Researcher: The site on this target, a putative metalloprotease and rRNA maturation factor from candidate-phyla bacteria, mixes nonpolar helix surface with basic side chains and exposed backbone. How does a minibinder cover the greasy parts while satisfying the polar groups beside them?

The target sequence is: MIKVNLFVGSRYPVNRHKIKETVEKILIEHNISSAQVDVSIVGARKITTLNEKYLKHQGPTDVLSFPQHDKGQLEDVPMPEGEVVHLGDIVISFPEAVRMAKRFGKMVDQQICFYLEHALLHLLGYHHDDH

The starting binder is: MEWRVLDIFEVDVPPSEIKRVVDREIEKLRRYGEILSVSSEPISDDTLLYIIELRGRRVDYRAHIYAEQLGENRFLVIVTLAEVQ

A model of the two together, with the target as the first chain:
């Protein structure tokens, strides 16, 4: 069972169904059928605060991800049937999603899903510095 | 309901002037139809949401205008629109 806990700050108008479907699809594609992911859609001040406090960067960003487990730890954890493990947290800036959607002529929900894909891969341990 | 982005911008104004900025954006929405109602509510400590219902020729619309305060005299404004069925 894939569980997606979605929090939408400031009542931003997002397609909750599409967000949950996208997370489920990506996890299934990576052979994960039992997991929990928390997704938060937030404003500019909130994501800047999180970025500055936890990642020591200045200024706003488009998406943050907070893995719950190292990749190796997930492989070592026995998973009873029906139990889920929390993969981590994804935080998406709605204003940055809006800026990118406008720049590229896309719907905001499409851009949010694009951020979800990138963040999920990071939660699963995929990143560019693996070269 | 699928939301479309109409605009996003920052503006340097004190809090006493943000309503004027938002009212200007509301008037631009008349290109989509007749304004049926305008309401506003605080949705966090730093963000007001304006909800506008519009009657168009073929469909009705709902617009959201977000005014997020970024600093003492700076706001981020987002204007979105959706068709209402």
């Amino acid at each position: 069972m894939i569980k997606v806990n979605l929090f939408v700050g400031s009542r931003y108008p997002v397609n909750r169904h599409k967000i949950k479907e996208t997370v489920e699809k990506i996890l299934i594609e990576h052979n994960i059928s039992s997991a929990q992911v928390d997704v938060s859609i937030v404003g500019a001040r909130k994501i800047t605060t999180l970025n500055e406090k936890y990642l020591k960067h200045q200024g706003p960003t488009d998406v943050l991800s907070f893995p719950q487990h190292d990749k190796g730890q997930l492989e070592d954890v026995p998973m009873p049937e029906g139990e889920v493990v929390h993969l981590g947290d994804i935080v998406i800036s709605f204003p940055e999603a809006v800026r990118m959607a406008k720049r590229f002529g896309k719907m905001v929900d499409q851009q949010i899903c694009f951020y979800l894909e990138h963040a999920l891969l990071h939660l699963l341990g995929y990143h560019h510095d693996d070269h | 309901m699928e939301w479309r982005v109409l605009d996003i911008f920052e503006v340097d104004v004190p809090p006493s002037e943000i309503k004027r900025v938002v009212d200007r954006e509301i008037e631009k929405l008349r290109r989509y139809g007749e304004i049926l109602s305008v309401s506003s509510e605080p949705i966090s400590d730093d963000t007001l949401l304006y909800i506008i219902e519009l009657r168009g020729r073929r469909v009705d619309y709902r617009a959201h205008i977000y005014a997020e305060q970024l600093g003492e005299n700076r706001f981020l404004v987002i204007v979105t629109l959706a068709e209402v069925q």

Modeller: We can compare variants of the binder, each against the working design, meaning the best so far. Every structure and effect on binding described here is computed, not measured.

Researcher: What does Glu68→Val/Ile78→Lys do to the starting binder?

Modeller: It ranks far worse. Glu68, on the binder's fourth strand, hydrogen-bonds to the backbone of target Ala44 and Arg45, while Ile78, on the fifth, rests against target Phe94, Pro95 and Val98. The variant has no reliable placement. Valine cannot make those bonds and lysine brings charge to a nonpolar patch, so either could be responsible.

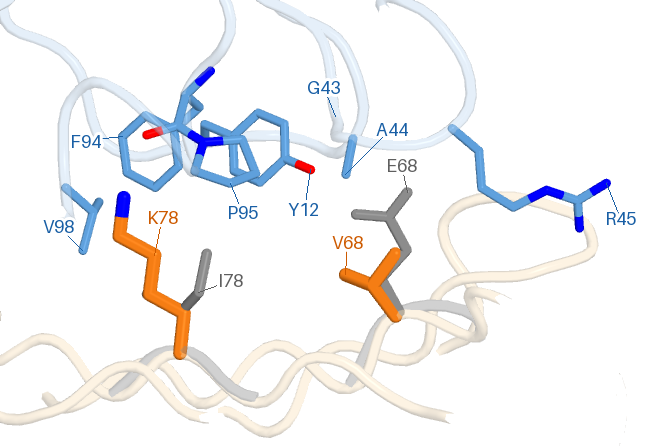
Glu68→Val/Ile78→Lys is laid onto the earlier pose, with old side chains gray, new ones orange, and target residues including Ala44, Arg45 and Pro95 blue. In every panel, a dashed line is a polar contact in that particular model; some don't hold up in repeat predictions, and the text doesn't count them.

Researcher: And Glu10→Tyr/Leu76→Met/Ile78→Tyr?

Modeller: The calculation disfavors it. Binder position 10 trades a salt bridge with target Arg99 for a hydrogen bond. Met76 and Tyr78 meet the same target helix residues as their predecessors, and binder Trp3 gains contact with target Val108. The lost charge pair or a poorer fit may outweigh that gain.

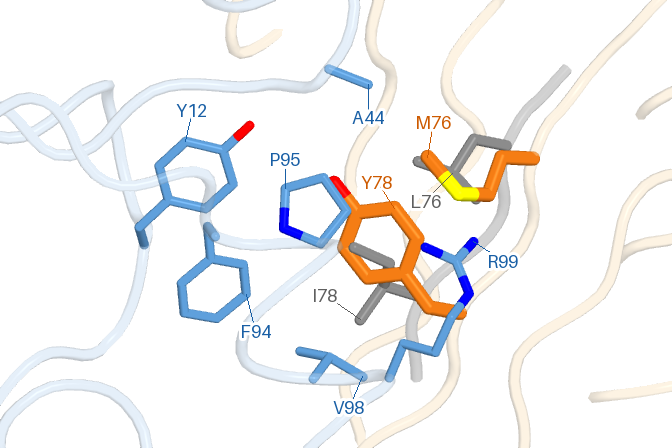
Ile78→Tyr and Leu76→Met are shown with target Phe94, Pro95 and Val98.

Researcher: What about Glu68→Val alone?

Modeller: It is a far poorer predicted binder, again without a dependable pose. This substitution is enough by itself, probably because glutamate accepts hydrogen bonds from backbone amides at the start of the target helix bearing Ala44 and Arg45, where valine offers no polar partner.

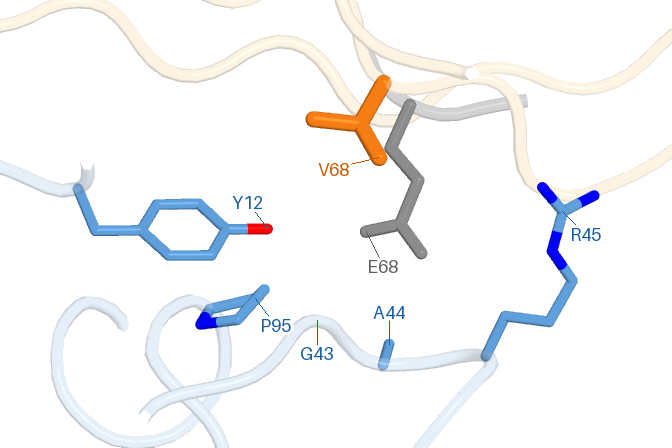
Glu68→Val appears beside target Gly43, Ala44 and Arg45.

Researcher: How does Ser44→Gly fare?

Modeller: It ranks better and becomes the working design. This binder loop serine only grazes target Ser10, and glycine makes no lasting contact, but neighboring Ile43 now reaches target Arg11. A more flexible loop might allow that adjustment.

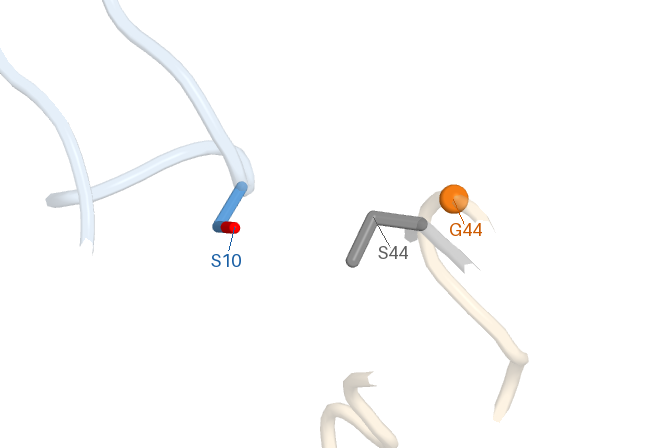
Ser44→Gly is shown near target Ser10.

Researcher: What happens with Ile8→Ala/Arg74→Ser?

Modeller: The pair is predicted to impair binding greatly. Ile8, on the binder's first strand, lies against target Pro95, Val98 and Arg99, whereas binder Arg74 has no stable partner on the target. The variant cannot be placed with confidence. Losing isoleucine's nonpolar bulk is the likelier cause, though the trial does not separate the two.

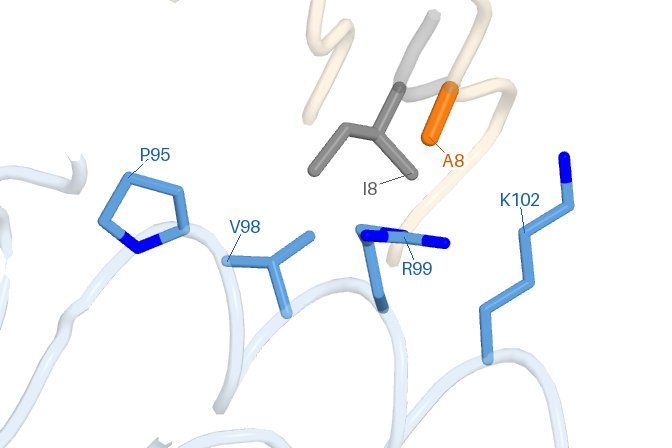
Ile8→Ala is drawn with target Pro95, Val98, Arg99 and Lys102.

Researcher: And Val5→Ala/Asp46→Trp/His64→Tyr?

Modeller: This ranks far better, and all three carry forward. On the first strand, Ala5 touches target Ala101 and Lys102 as well as the Val98 that valine meets. In a binder loop, Trp46 replaces aspartate against target Arg45, plausibly offering its ring to the cation. Binder Tyr64 settles onto target Pro13, which histidine only brushes. The binder's Trp3 also gains a backbone hydrogen bond with target Val108, while Glu10 loses its salt bridge to target Arg99. No single substitution can take the credit.

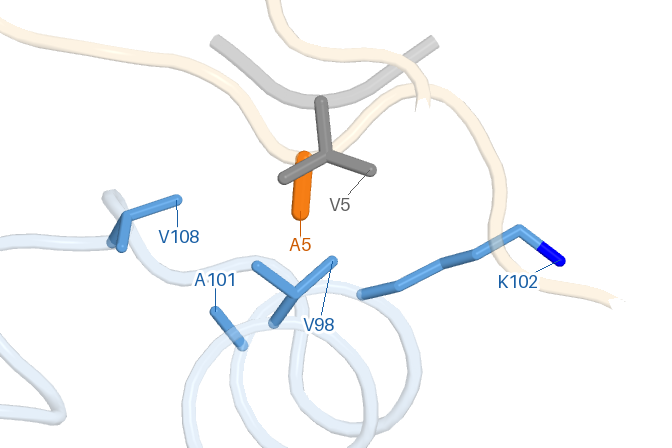
Val5→Ala appears with target Val98, Ala101, Lys102 and Val108.

Researcher: What comes of Tyr64→Ile/Glu68→Tyr?

Modeller: It is strongly disfavored by the calculation. Ile64 still meets target Pro13. Tyr68 hydrogen-bonds to target Arg45, but glutamate's bonds to the helix backbone are gone. A bulky neutral ring seems a poor stand-in for the carboxylate, though losing the ring at binder position 64 may also count.

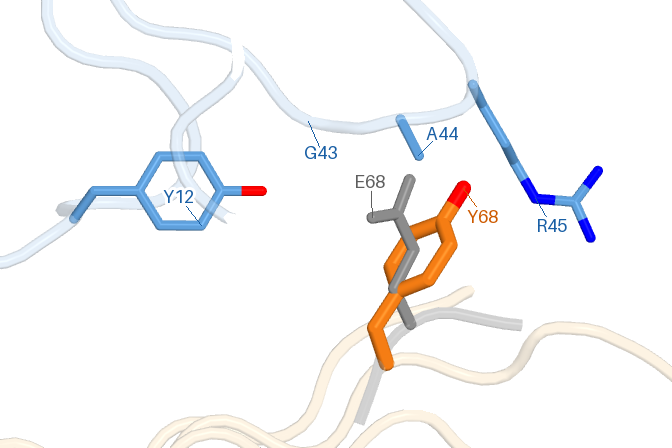
Glu68→Tyr is shown with target Tyr12, Gly43, Ala44 and Arg45.

Researcher: How about Trp3→Tyr/Leu49→Glu/Ile78→Leu?

Modeller: It ranks about the same, so the working design stays. Tyr3 keeps the backbone bond to target Val108 and adds contact with target Val14. Glu49 forms a salt bridge with target Arg11, where leucine simply packs, and Leu78 covers the same patch as isoleucine. These look like tolerable exchanges, although opposing effects could cancel.

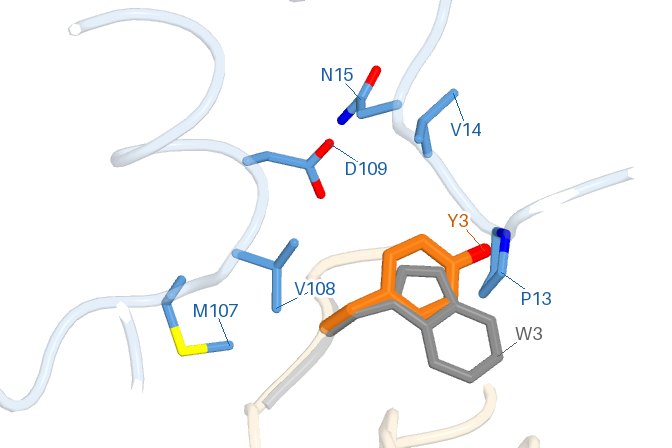
Trp3→Tyr is drawn with target Pro13, Val14 and Val108.

Researcher: And Ile8→Trp/Tyr64→Asn/Glu68→Leu?

Modeller: That is a far poorer predicted binder, with no trustworthy pose. Tryptophan may crowd the target helix around Val98, asparagine offers target Pro13 less surface, and leucine cannot replace glutamate's hydrogen bonds. Their separate shares are unknown.

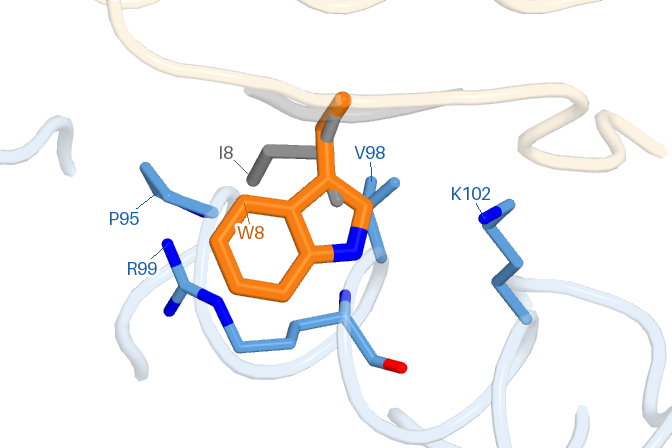
Ile8→Trp is laid onto the earlier pose beside target Pro95, Val98 and Arg99.

Researcher: What does Arg4→Leu/Thr80→Leu do?

Modeller: It is predicted to improve binding, and both substitutions join the working design. Leu4 lies against target Met107, as arginine does. On the fifth strand, Leu80 engages target Pro13, Phe94 and Val98, which threonine scarcely reaches. Filling that nonpolar space plausibly helps, as might removing a positive charge near a basic site. The gain comes despite binder Ala5 and Leu49 losing touch with target Ala101 and Arg11, respectively.

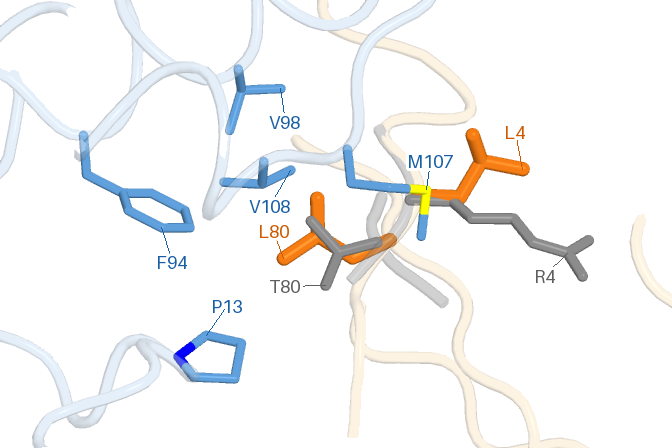
Thr80→Leu and Arg4→Leu appear with target Pro13, Phe94, Val98 and Met107.

Researcher: What about Leu70→Glu?

Modeller: The ranking is essentially unchanged, and the substitution is not kept. Either side chain, on the fourth strand, only skims target Ala44 and Arg45. Binder Glu68 exchanges its bonds to their backbone for one to target Tyr12, which suggests it has more than one acceptable polar arrangement.

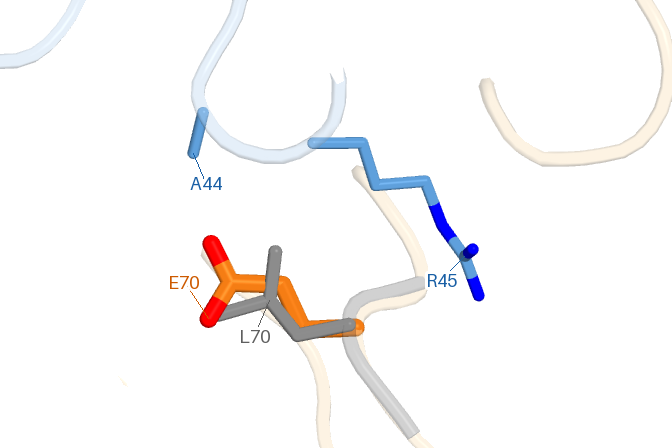
Leu70→Glu is shown near target Ala44 and Arg45.

Researcher: And Leu70→Phe?

Modeller: It too ranks level with the working design, which keeps leucine. The ring hardly reaches target Arg45, and binder Glu68 again turns to target Tyr12. With so little contact, binder position 70 appears to accept quite different chemistry.

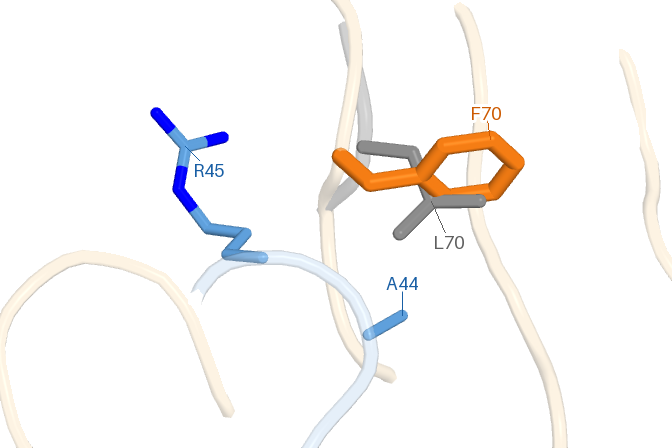
Leu70→Phe is drawn with target Ala44 and Arg45.

Researcher: How does Glu68→Ser/Leu70→Trp/Ile78→Thr compare?

Modeller: It ranks worse. Trp70 now rests on target Ala44 and Arg45, but Ser68 holds no steady contact, and Thr78 keeps target Val98 while losing Pro95. The added ring apparently cannot make up for the two smaller side chains.

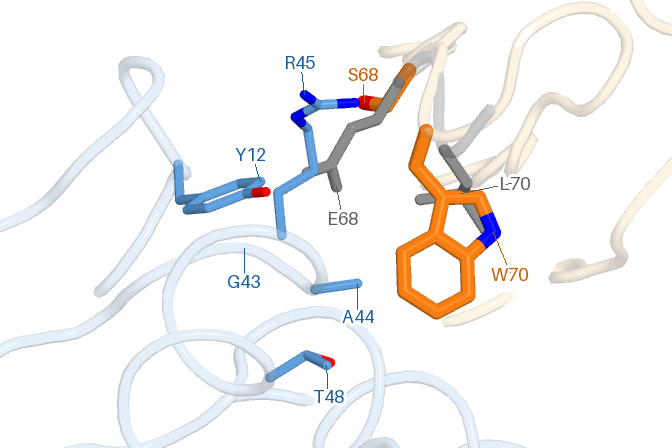
Glu68→Ser and Leu70→Trp appear with target Gly43, Ala44, Arg45 and Thr48.

Researcher: What of the reversal, Gly44→Ser?

Modeller: The calculation has no clear preference, so glycine stays. Neither residue holds on to the target, though with serine binder Ile43 loses target Arg11 and binder Tyr66 loses a bond to the backbone of target Ser10. Glycine's earlier advantage does not show in this background, and the contacts do not explain why.

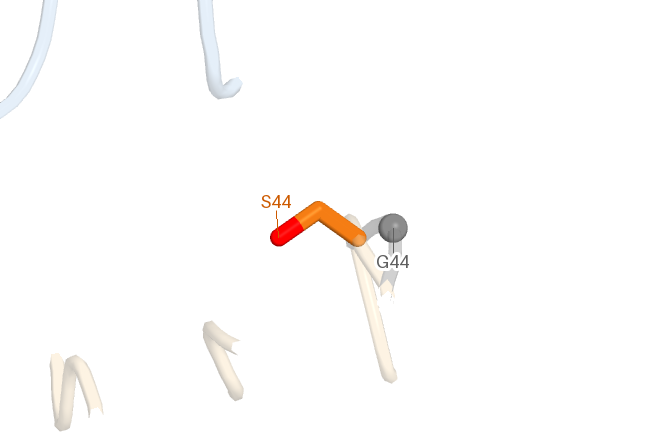
Gly44→Ser is shown with no target residue close enough to draw.

Researcher: And Leu76→Phe/Ile78→Met?

Modeller: This is a poorer predicted binder. Phe76 stays on target Pro95, and Met78 adds target Tyr12 and Phe94 to isoleucine's contacts. Binder Glu68, however, loses its bonds to the target backbone, this time with no replacement. The altered fifth-strand packing may shift the sheet out of position.

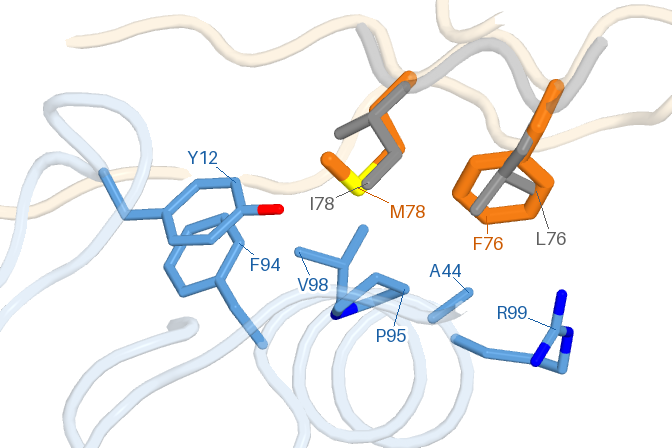
Ile78→Met and Leu76→Phe are drawn with target Tyr12, Phe94, Pro95 and Val98.

Researcher: What happens with Glu41→His?

Modeller: Predicted binding hardly changes, and glutamate is retained. Its salt bridge from the second strand to target Arg11 gives way to a glancing histidine contact, while binder Leu49 picks up that arginine. The charge pair may be worth little, or the new packing may compensate.

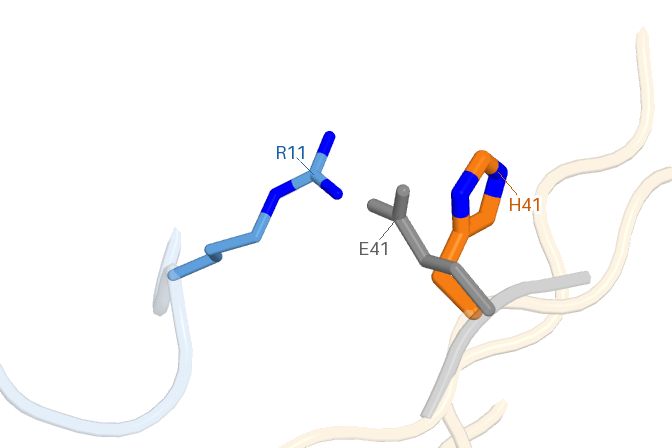
Glu41→His appears beside target Arg11.

Researcher: How about Leu76→His/Ile78→Trp?

Modeller: It ranks far worse. His76 has only a marginal hold on target Pro95, where leucine sits firmly. Trp78 adds target Phe94, but binder Glu68 loses its packing against target Ala44 and Arg45. A polar residue at the proline and an oversized neighbor could both spoil the fit.

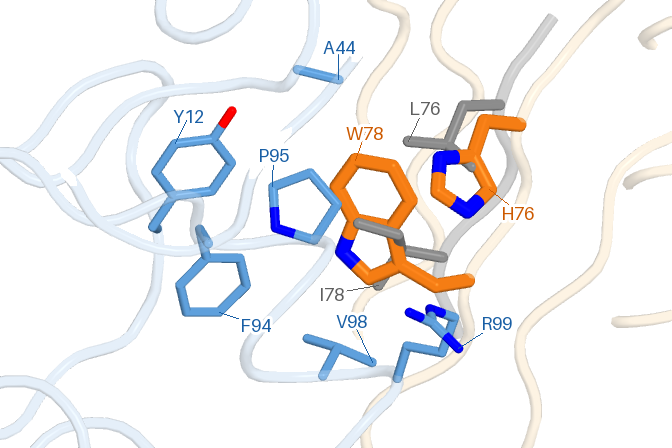
Ile78→Trp and Leu76→His are shown with target Phe94, Pro95 and Val98.

Researcher: And Tyr64→Trp/Ile78→Phe/Leu80→Glu?

Modeller: The calculation strongly disfavors it. Trp64 still covers target Pro13, and Phe78 extends to target Tyr12 and Phe94. Glu80 loses leucine's contact with target Pro13 and sets a carboxylate against target Phe94 and Val98. Stripping water from that charge is a likely cost, though the larger rings may contribute.

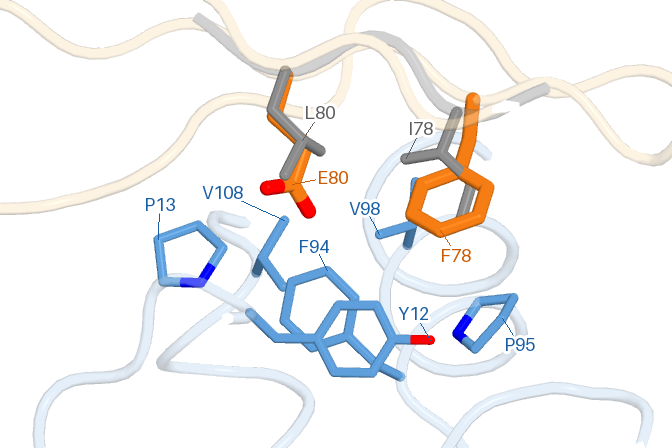
Ile78→Phe and Leu80→Glu appear with target Tyr12, Pro13, Phe94 and Val98.

Researcher: Which design ranks best overall?

Modeller: The one carrying Arg4→Leu/Val5→Ala/Ser44→Gly/Asp46→Trp/His64→Tyr/Thr80→Leu. It ranks far better than the start, and its interface is confidently predicted.

Its sequence is: MEWLALDIFEVDVPPSEIKRVVDREIEKLRRYGEILSVSSEPIGDWTLLYIIELRGRRVDYRAYIYAEQLGENRFLVIVLLAEVQ

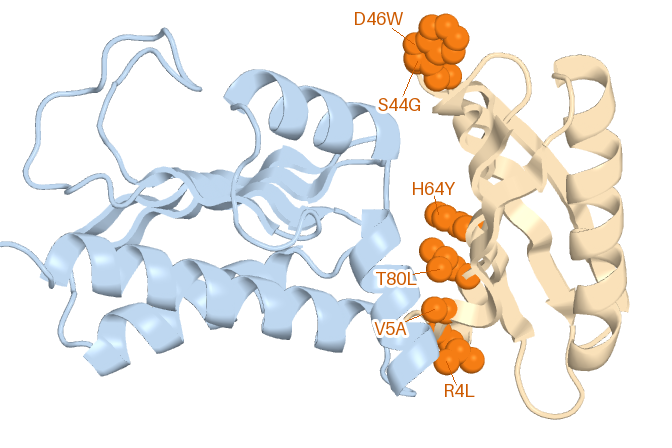
The whole final complex shows the target in pale blue and the binder in pale orange, with side chains that differ from the start as orange spheres.

Researcher: So what does this target want from a binder?

Modeller: The predictions favor medium-sized aliphatic side chains at binder positions 8, 76, 78 and 80, covering target Phe94, Pro95 and Val98. Beside these they favor glutamate at binder position 68, facing the backbone of target Ala44 and Arg45. Every variant replacing it ranks lower, although only valine is tried alone.

Around that core, on evidence from combined substitutions, they favor a small residue at binder position 5, aromatic rings at 3 and 64 against target Pro13, and tryptophan at 46 against target Arg45. Binder Leu4 meets target Met107, and binder Tyr66, never varied, bonds to the backbone of target Ser10 and Arg11. Binder positions 41 and 70 look tolerant.

The predictions argue against charge on the nonpolar patch, a large change of size at binder position 8, and bulky rings at 78, even when those rings touch more of the target.